Engineer: What surface does this binder cover? The target is an inhibitor I9 domain-containing protein from Rhizoctonia solani, possibly just one domain of it, and the binder is an 84-residue minibinder.

Target sequence: MDYNMSKTPSRIIIAKDGKNIIPDRYIVELKPEGDLNGHLDWMREQAMQHSSQFEVIQKYEFINGYAAKLNGLVLENLAQRDDVKAIVADRVGTLDT

Starting binder sequence: SLLKAFEKQEMAYLKETKRLIDAGDFEGARATLKAMGKASRAFVKEVAKAEELEESEDEIEGRLLGLLFAGIDLEQELERKANQ

The predicted pose of the binder on its target:
Amino acid sequence: MDYNMSKTPSRIIIAKDGKNIIPDRYIVELKPEGDLNGHLDWMREQAMQHSSQFEVIQKYEFINGYAAKLNGLVLENLAQRDDVKAIVADRVGTLDT
Amino acid sequence: SLLKAFEKQEMAYLKETKRLIDAGDFEGARATLKAMGKASRAFVKEVAKAEELEESEDEIEGRLLGLLFAGIDLEQELERKANQ
Repeated sequence: MDYNMSKTPSRIIIAKDGKNIIPDRYIVELKPEGDLNGHLDWMREQAMQHSSQFEVIQKYEFINGYAAKLNGLVLENLAQRDDVKAIVADRVGTLDT
Repeated sequence: SLLKAFEKQEMAYLKETKRLIDAGDFEGARATLKAMGKASRAFVKEVAKAEELEESEDEIEGRLLGLLFAGIDLEQELERKANQ
């Protein structure tokens, strides 16, 4: 058995080579049973408590999720929440390039 | 392969969603997008159980991300048209 299990290894999908990743911008998918609005309220409180950035860009109903600007400790706290299914680094939002 | 079958299924969801948006059936489009999301979750569970995969983790991740962004684009279009 591998003793080197990370705390939440299956919750974050980060592109390995990081092509055209937008810094500090993530797409967050919640579990289907997750409460999106309650989750967002908690995230805003975390950002205030830590003087960190958390800005919701858009909500996505089909994944019960959202896109947001966030960083640092807030990202760490997000990754440990039980209602998070996946966190994906956002990519270039320019037209096809 | 498991990825190939999954991508075919997801492309069908995307095509149906687009058709429903163009037809003004926004509730149907939302339901089809939700089904796409559910199928994606089921695929991730199947990948976790697989003993061997033909595709690398990077290829699978890239395909999942491509489908995710395609769904995001369609939901944005759906919201925009539903509010016109």

Analyst: It covers a largely hydrophobic patch of strands and neighbouring loops. The binder's third helix lays L65, L68, F69 and I72 across target I27, Y60, F62, I63, V88 and R91, while its second helix reaches target P32 and E61. Every structure and binding outcome here is computed, not measured.

Engineer: Is predicted binding gained or reduced with Y13R?

Analyst: Gained. Position 13 lies in the binder's first helix, and neither tyrosine nor arginine keeps a steady hold on the target, so the contacts don't explain it. Y13R enters the parent sequence, the best design so far and the base for each new candidate.

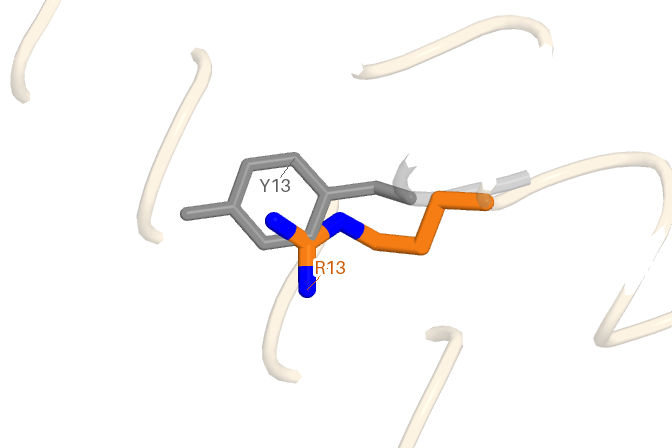
Y13R, with no target residue near enough to draw; close-ups show old side chains in gray, new ones in orange and target residues in blue. Dashes in these pictures mark polar contacts in a single prediction; a bond that most other predictions lack is treated as absent in the text.

Engineer: Does D58Q/G71Y enhance binding in the predictions?

Analyst: No, it reduces it sharply, and the binder has no reliable placement. In the parent's third helix, D58 forms a salt bridge with target K16, and G71 grazes target F62. Glutamine removes a charge and tyrosine adds considerable bulk, but their effects can't be separated here. The parent stays.

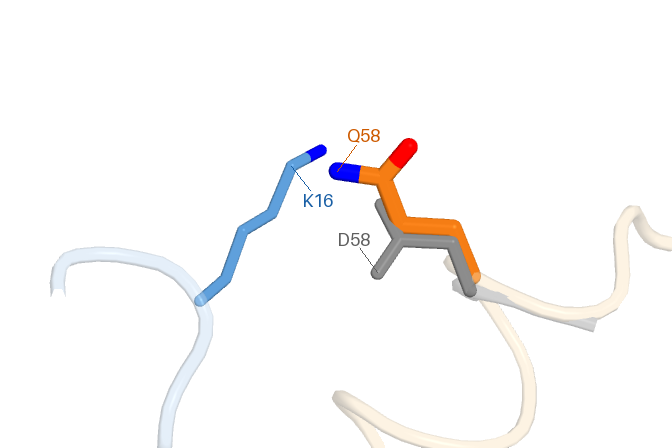
D58Q beside target K16, with the candidate laid onto the parent's pose.

Engineer: What is the expected binding outcome of K34R/D73S?

Analyst: Probably diminished binding, with an uncertain pose. Binder K34, in the second helix, rests against target E61, while D73, in the third, only brushes target T94. Arginine keeps the positive charge in a different shape, and serine drops a negative one. Either could be responsible, and neither is kept.

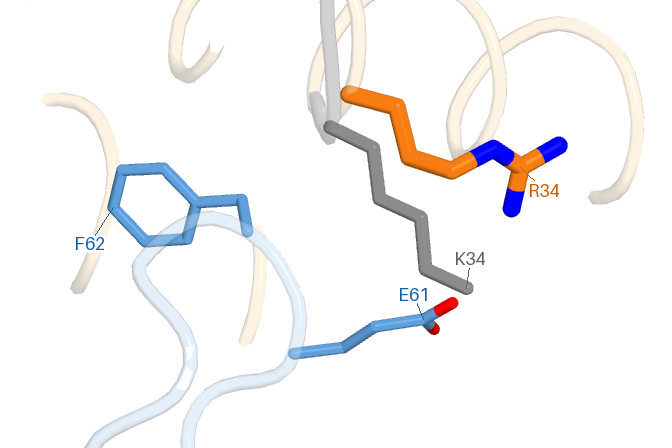
K34R with target E61 and F62.

Engineer: Would you expect R30K/E75I to loosen the binder's hold?

Analyst: Yes, it is predicted to loosen greatly, leaving no dependable pose. Binder R30, in the second helix, hardly meets target E61. E75, in the third, lies against target Y60 and F62 and hydrogen-bonds to the backbone of target E61, despite that residue's like charge. Isoleucine cannot make this bond, a plausible cause, though R30K comes with it. Both are dropped.

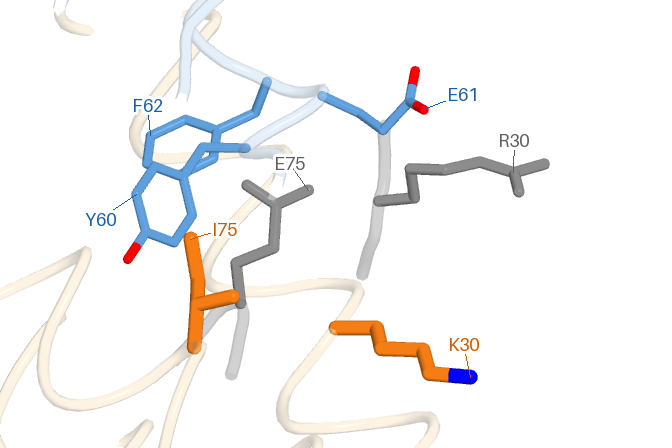
E75I and R30K with target Y60, E61 and F62.

Engineer: After F69E/E75W, is the binder predicted to attach better?

Analyst: No, far less well, and its position becomes unclear. Binder F69 normally sits against target I27, V88 and R91. Glutamate brings charge to that mostly greasy spot, while tryptophan removes the carboxylate that bonds to the target backbone. Both could hurt, and the parent is unchanged.

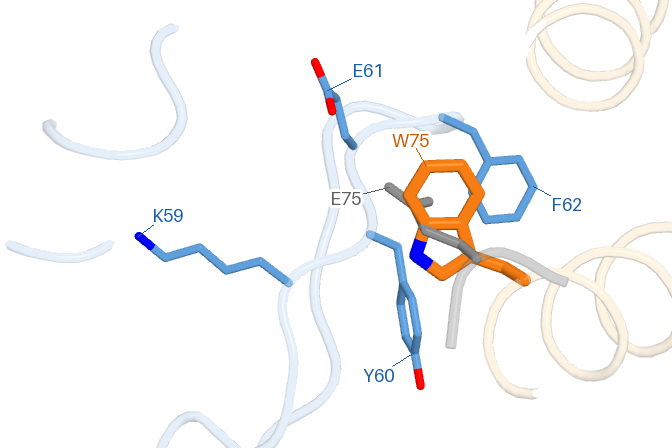
E75W with target K59, Y60, E61 and F62.

Engineer: Is modelled binding gained or reduced with G71L/Q76I?

Analyst: Reduced, heavily, with no trustworthy pose. Leucine enlarges a binder position that just skims target F62, and isoleucine cannot reproduce the hydrogen bond from binder Q76 to target Y60. That polar link may matter, but the pair doesn't isolate it. The candidate is set aside.

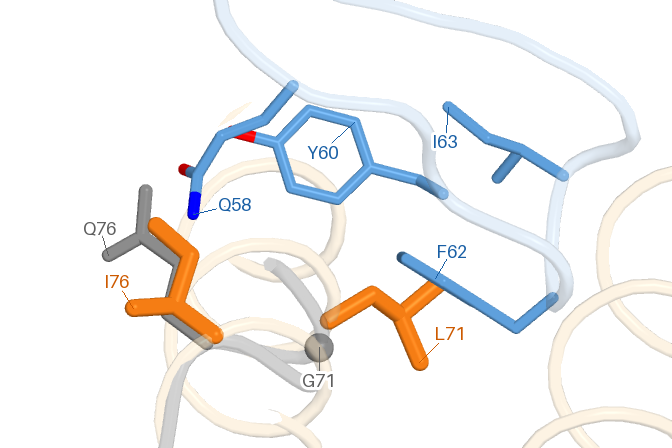
Q76I and G71L near target Q58, Y60, F62 and I63, with the candidate laid onto the parent's pose.

Engineer: Does G37M enhance predicted binding?

Analyst: Yes, greatly. Glycine in the binder's second helix scarcely reaches target F62, whereas methionine settles against both F62 and I63. Its flexible, nonpolar side chain probably fills empty space beside them. Binder K34 also gains contact with target F62, although binder L68 leaves target I63 and binder F69 leaves target I27. G37M joins the parent sequence.

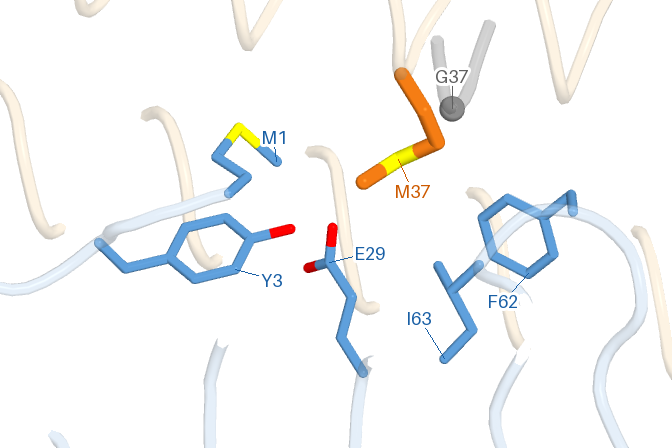
G37M with target M1, Y3, E29, F62 and I63.

Engineer: What binding outcome is expected from S40A/G66D?

Analyst: Probably improved binding. In the second helix, alanine touches target M1 just as serine does. In the third, aspartate gives a previously unengaged position a salt bridge to target R91, and binder F69 picks up target I27 and D90. The charge pair is an appealing explanation, but alanine also favors helices and may contribute. Both are carried forward.

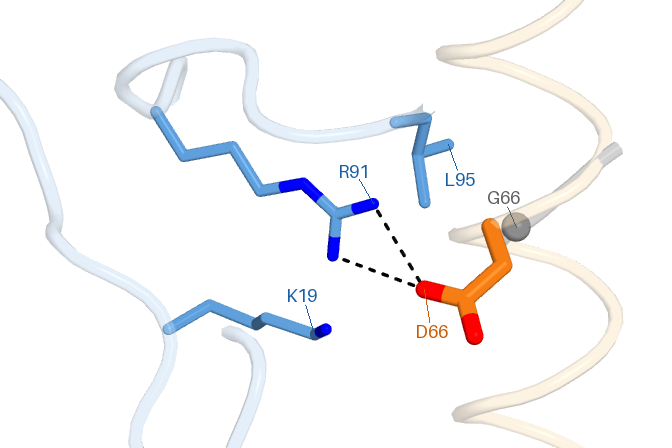
G66D with target K19, R91 and L95.

Engineer: Would you expect F69Y to loosen the hold?

Analyst: Yes, the prediction is a looser hold. Tyrosine still meets target I27, V88 and R91, but gives up D90 and hydrogen-bonds to the backbone of target A89. The binder's own E61 also gains a salt bridge with target K16. These polar gains don't yield a better result, perhaps because the hydroxyl is costly to bury or shifts the ring. Phenylalanine stays.

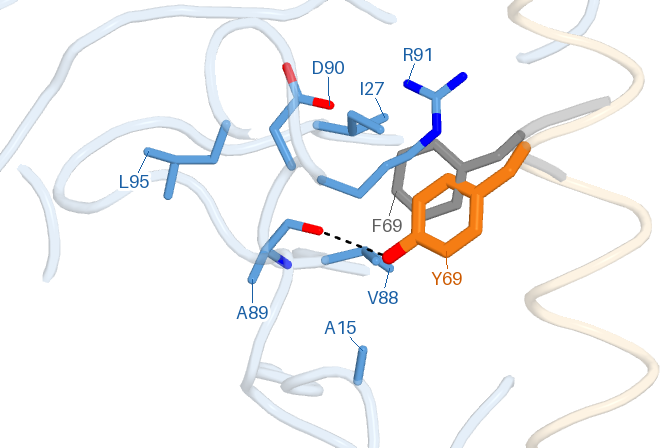
F69Y with target A15, I27, V88, A89, D90, R91 and L95.

Engineer: With L64Y/A70G/D73Q/E75D, does the modelled binder attach better?

Analyst: No, less well, and the pose shifts. All these edits lie in the third helix. Binder position 64 trades target M1 and Y3 for I13 and a hydrogen bond to E29, while positions 70 and 73 lose their faint touch on target L95. D75 keeps target F62 but loses Y60 and the bonds glutamate makes to the backbone of target E61 and F62.

Binder R41 gains a salt bridge with target E29, yet the candidate is not kept. Aspartate may be too short, though the other edits cloud that reading.

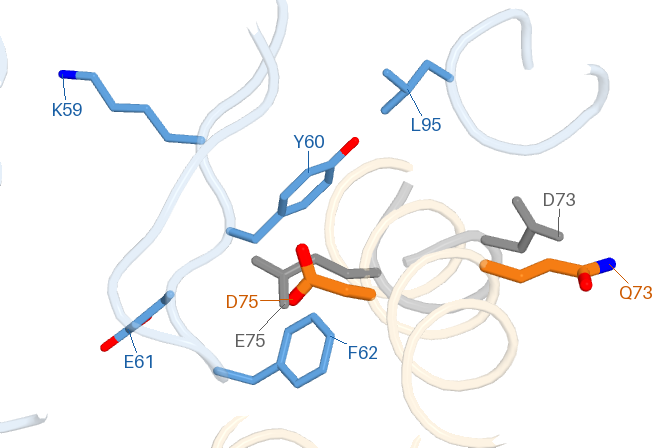
E75D and D73Q with target K59, Y60, E61, F62 and L95.

Engineer: Is predicted binding gained or reduced with K49A/L53P/L65V/G71I?

Analyst: Gained, with a shifted pose. Binder positions 49, in the second helix, and 53, in a loop, have no lasting target contact before or after. The smaller V65 keeps target I13 and V88 but releases Y3 and A15, and I71 lightly touches target F62 and I63. Binder R30 now leans on target F62 and binder I72 on target I63, while binder K34 loses its salt bridge with target E61.

The helices may seat better, but no single edit can claim the gain. All enter the parent, so position 71 need not be glycine.

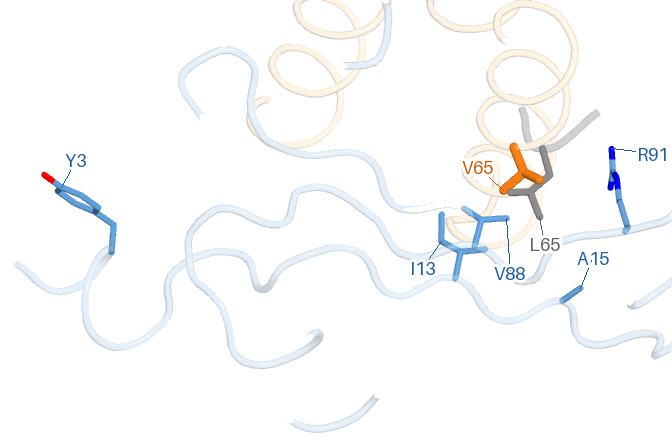
L65V with target Y3, I13, A15, V88 and R91.

Engineer: Does I71E enhance modelled binding?

Analyst: No, it reduces it severely. Isoleucine only skirts target F62 and I63, and glutamate similarly skirts M1 and I63. However, binder L68 loses target V88, and binder E61 loses target I13. A charge beside this hydrophobic patch probably unsettles the surrounding packing. The parent keeps I71.

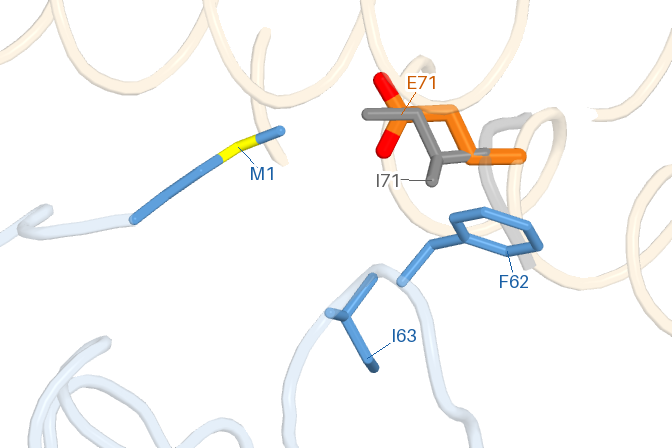
I71E with target M1, F62 and I63.

Engineer: What is the expected outcome of M37R/V65E/D66I/F69K?

Analyst: Probably much diminished binding, with no credible pose. Charges replace the binder's nonpolar M37, which lies on target F62 and I63, V65, on I13 and V88, and F69, on I27, V88, D90 and R91. Isoleucine also removes the salt bridge from binder D66 to target R91. Each edit plausibly mismatches its surroundings, so blame can't be apportioned. None is kept.

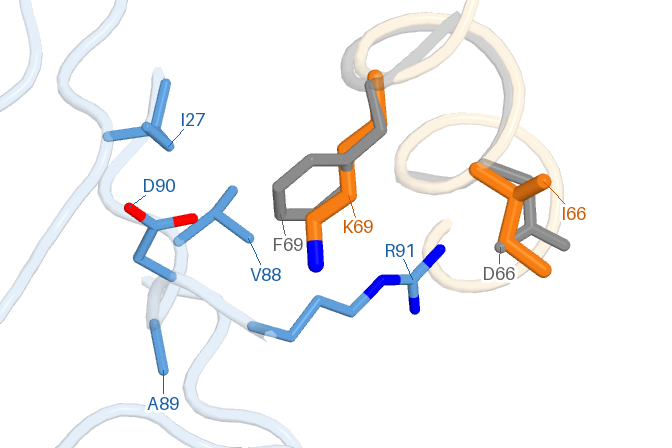
F69K and D66I near target I27, V88, A89, D90 and R91, with the candidate laid onto the parent's pose.

Engineer: Would you expect L33F to loosen the hold?

Analyst: Yes, it loosens in the prediction. Both leucine and phenylalanine reach target F62 from the second helix, and binder L64 even gains target Y3. The contacts offer no clear explanation, though the larger ring may fit less comfortably. Leucine remains.

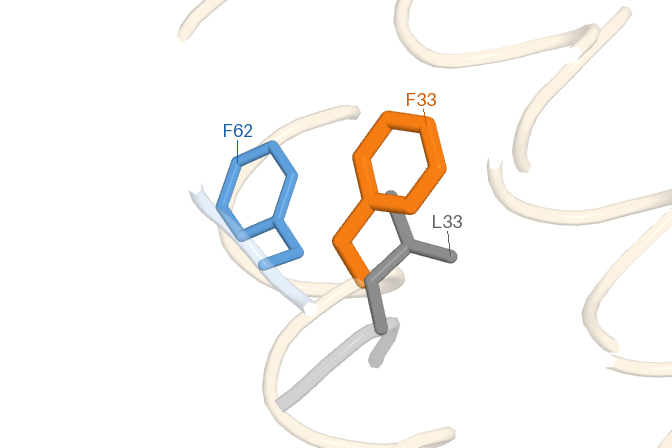
L33F with target F62.

Engineer: After D58N, is the binder predicted to attach better?

Analyst: No, about as before. Asparagine gives up the salt bridge with target K16 and retains only a glancing contact, so that charge pair appears dispensable here. This hints that G71Y is the trouble in D58Q/G71Y, although both the substitution and the parent differ. D58 stays.

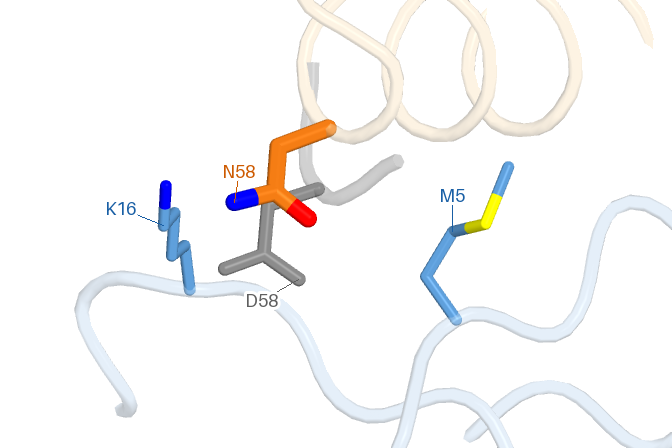
D58N with target M5 and K16.

Engineer: Is predicted binding gained or reduced with E75G?

Analyst: Reduced, drastically, and the pose becomes unreliable. Binder E75 lies along target Y60, E61 and F62 and hydrogen-bonds to the backbone of the latter two. Glycine offers none of this and may also weaken the helix. With isoleucine, tryptophan and aspartate all appearing in poorer candidates, this lone edit suggests that glutamate's reach and carboxylate both matter. E75 is retained.

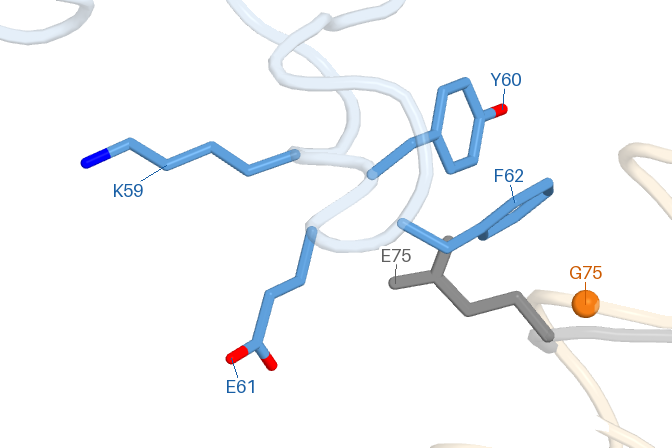
E75G with target K59, Y60, E61 and F62.

Engineer: Which design is best overall?

Analyst: The parent carrying Y13R/G37M/S40A/K49A/L53P/L65V/G66D/G71I. Its predicted binding is far better than the starting design's, and its modelled interface is confident.

Final binder sequence: SLLKAFEKQEMARLKETKRLIDAGDFEGARATLKAMMKAARAFVKEVAAAEEPEESEDEIEGRLVDLLFAIIDLEQELERKANQ

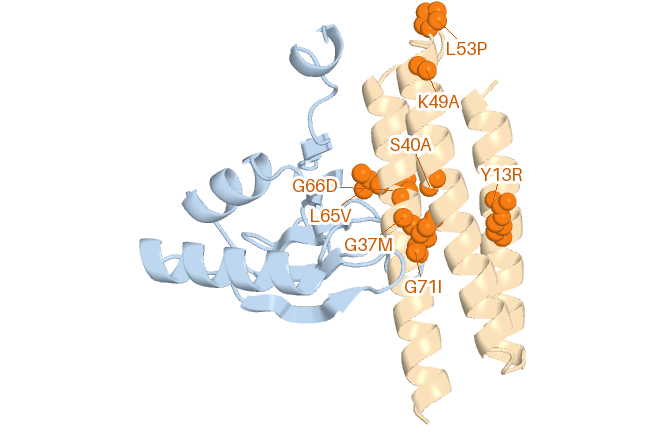
The final complex, with the target pale blue, the binder pale orange and side chains that differ from the start as orange spheres.

Engineer: So what does this target want from a binder?

Analyst: The predictions favor nonpolar cover over target F62 and I63, with methionine at binder position 37 the clearest single gain, flanked by L33, L68 and I72. Across target I13, I27 and V88, they favor hydrophobic side chains such as binder V65 and F69. They also favor glutamate at binder position 75, bonding to the backbone of target E61 and F62. Binder D66 opposite target R91 is promising, though never tested alone, while the salt bridge to target K16 seems optional.

They disfavor shortening or removing the E75 side chain, a negative charge at binder position 71, and probably charges at 37, 65 and 69. Even modest enlargements, phenylalanine at 33 or tyrosine at 69, lower predicted binding, so an extra ring or hydrogen bond is no substitute for a good fit.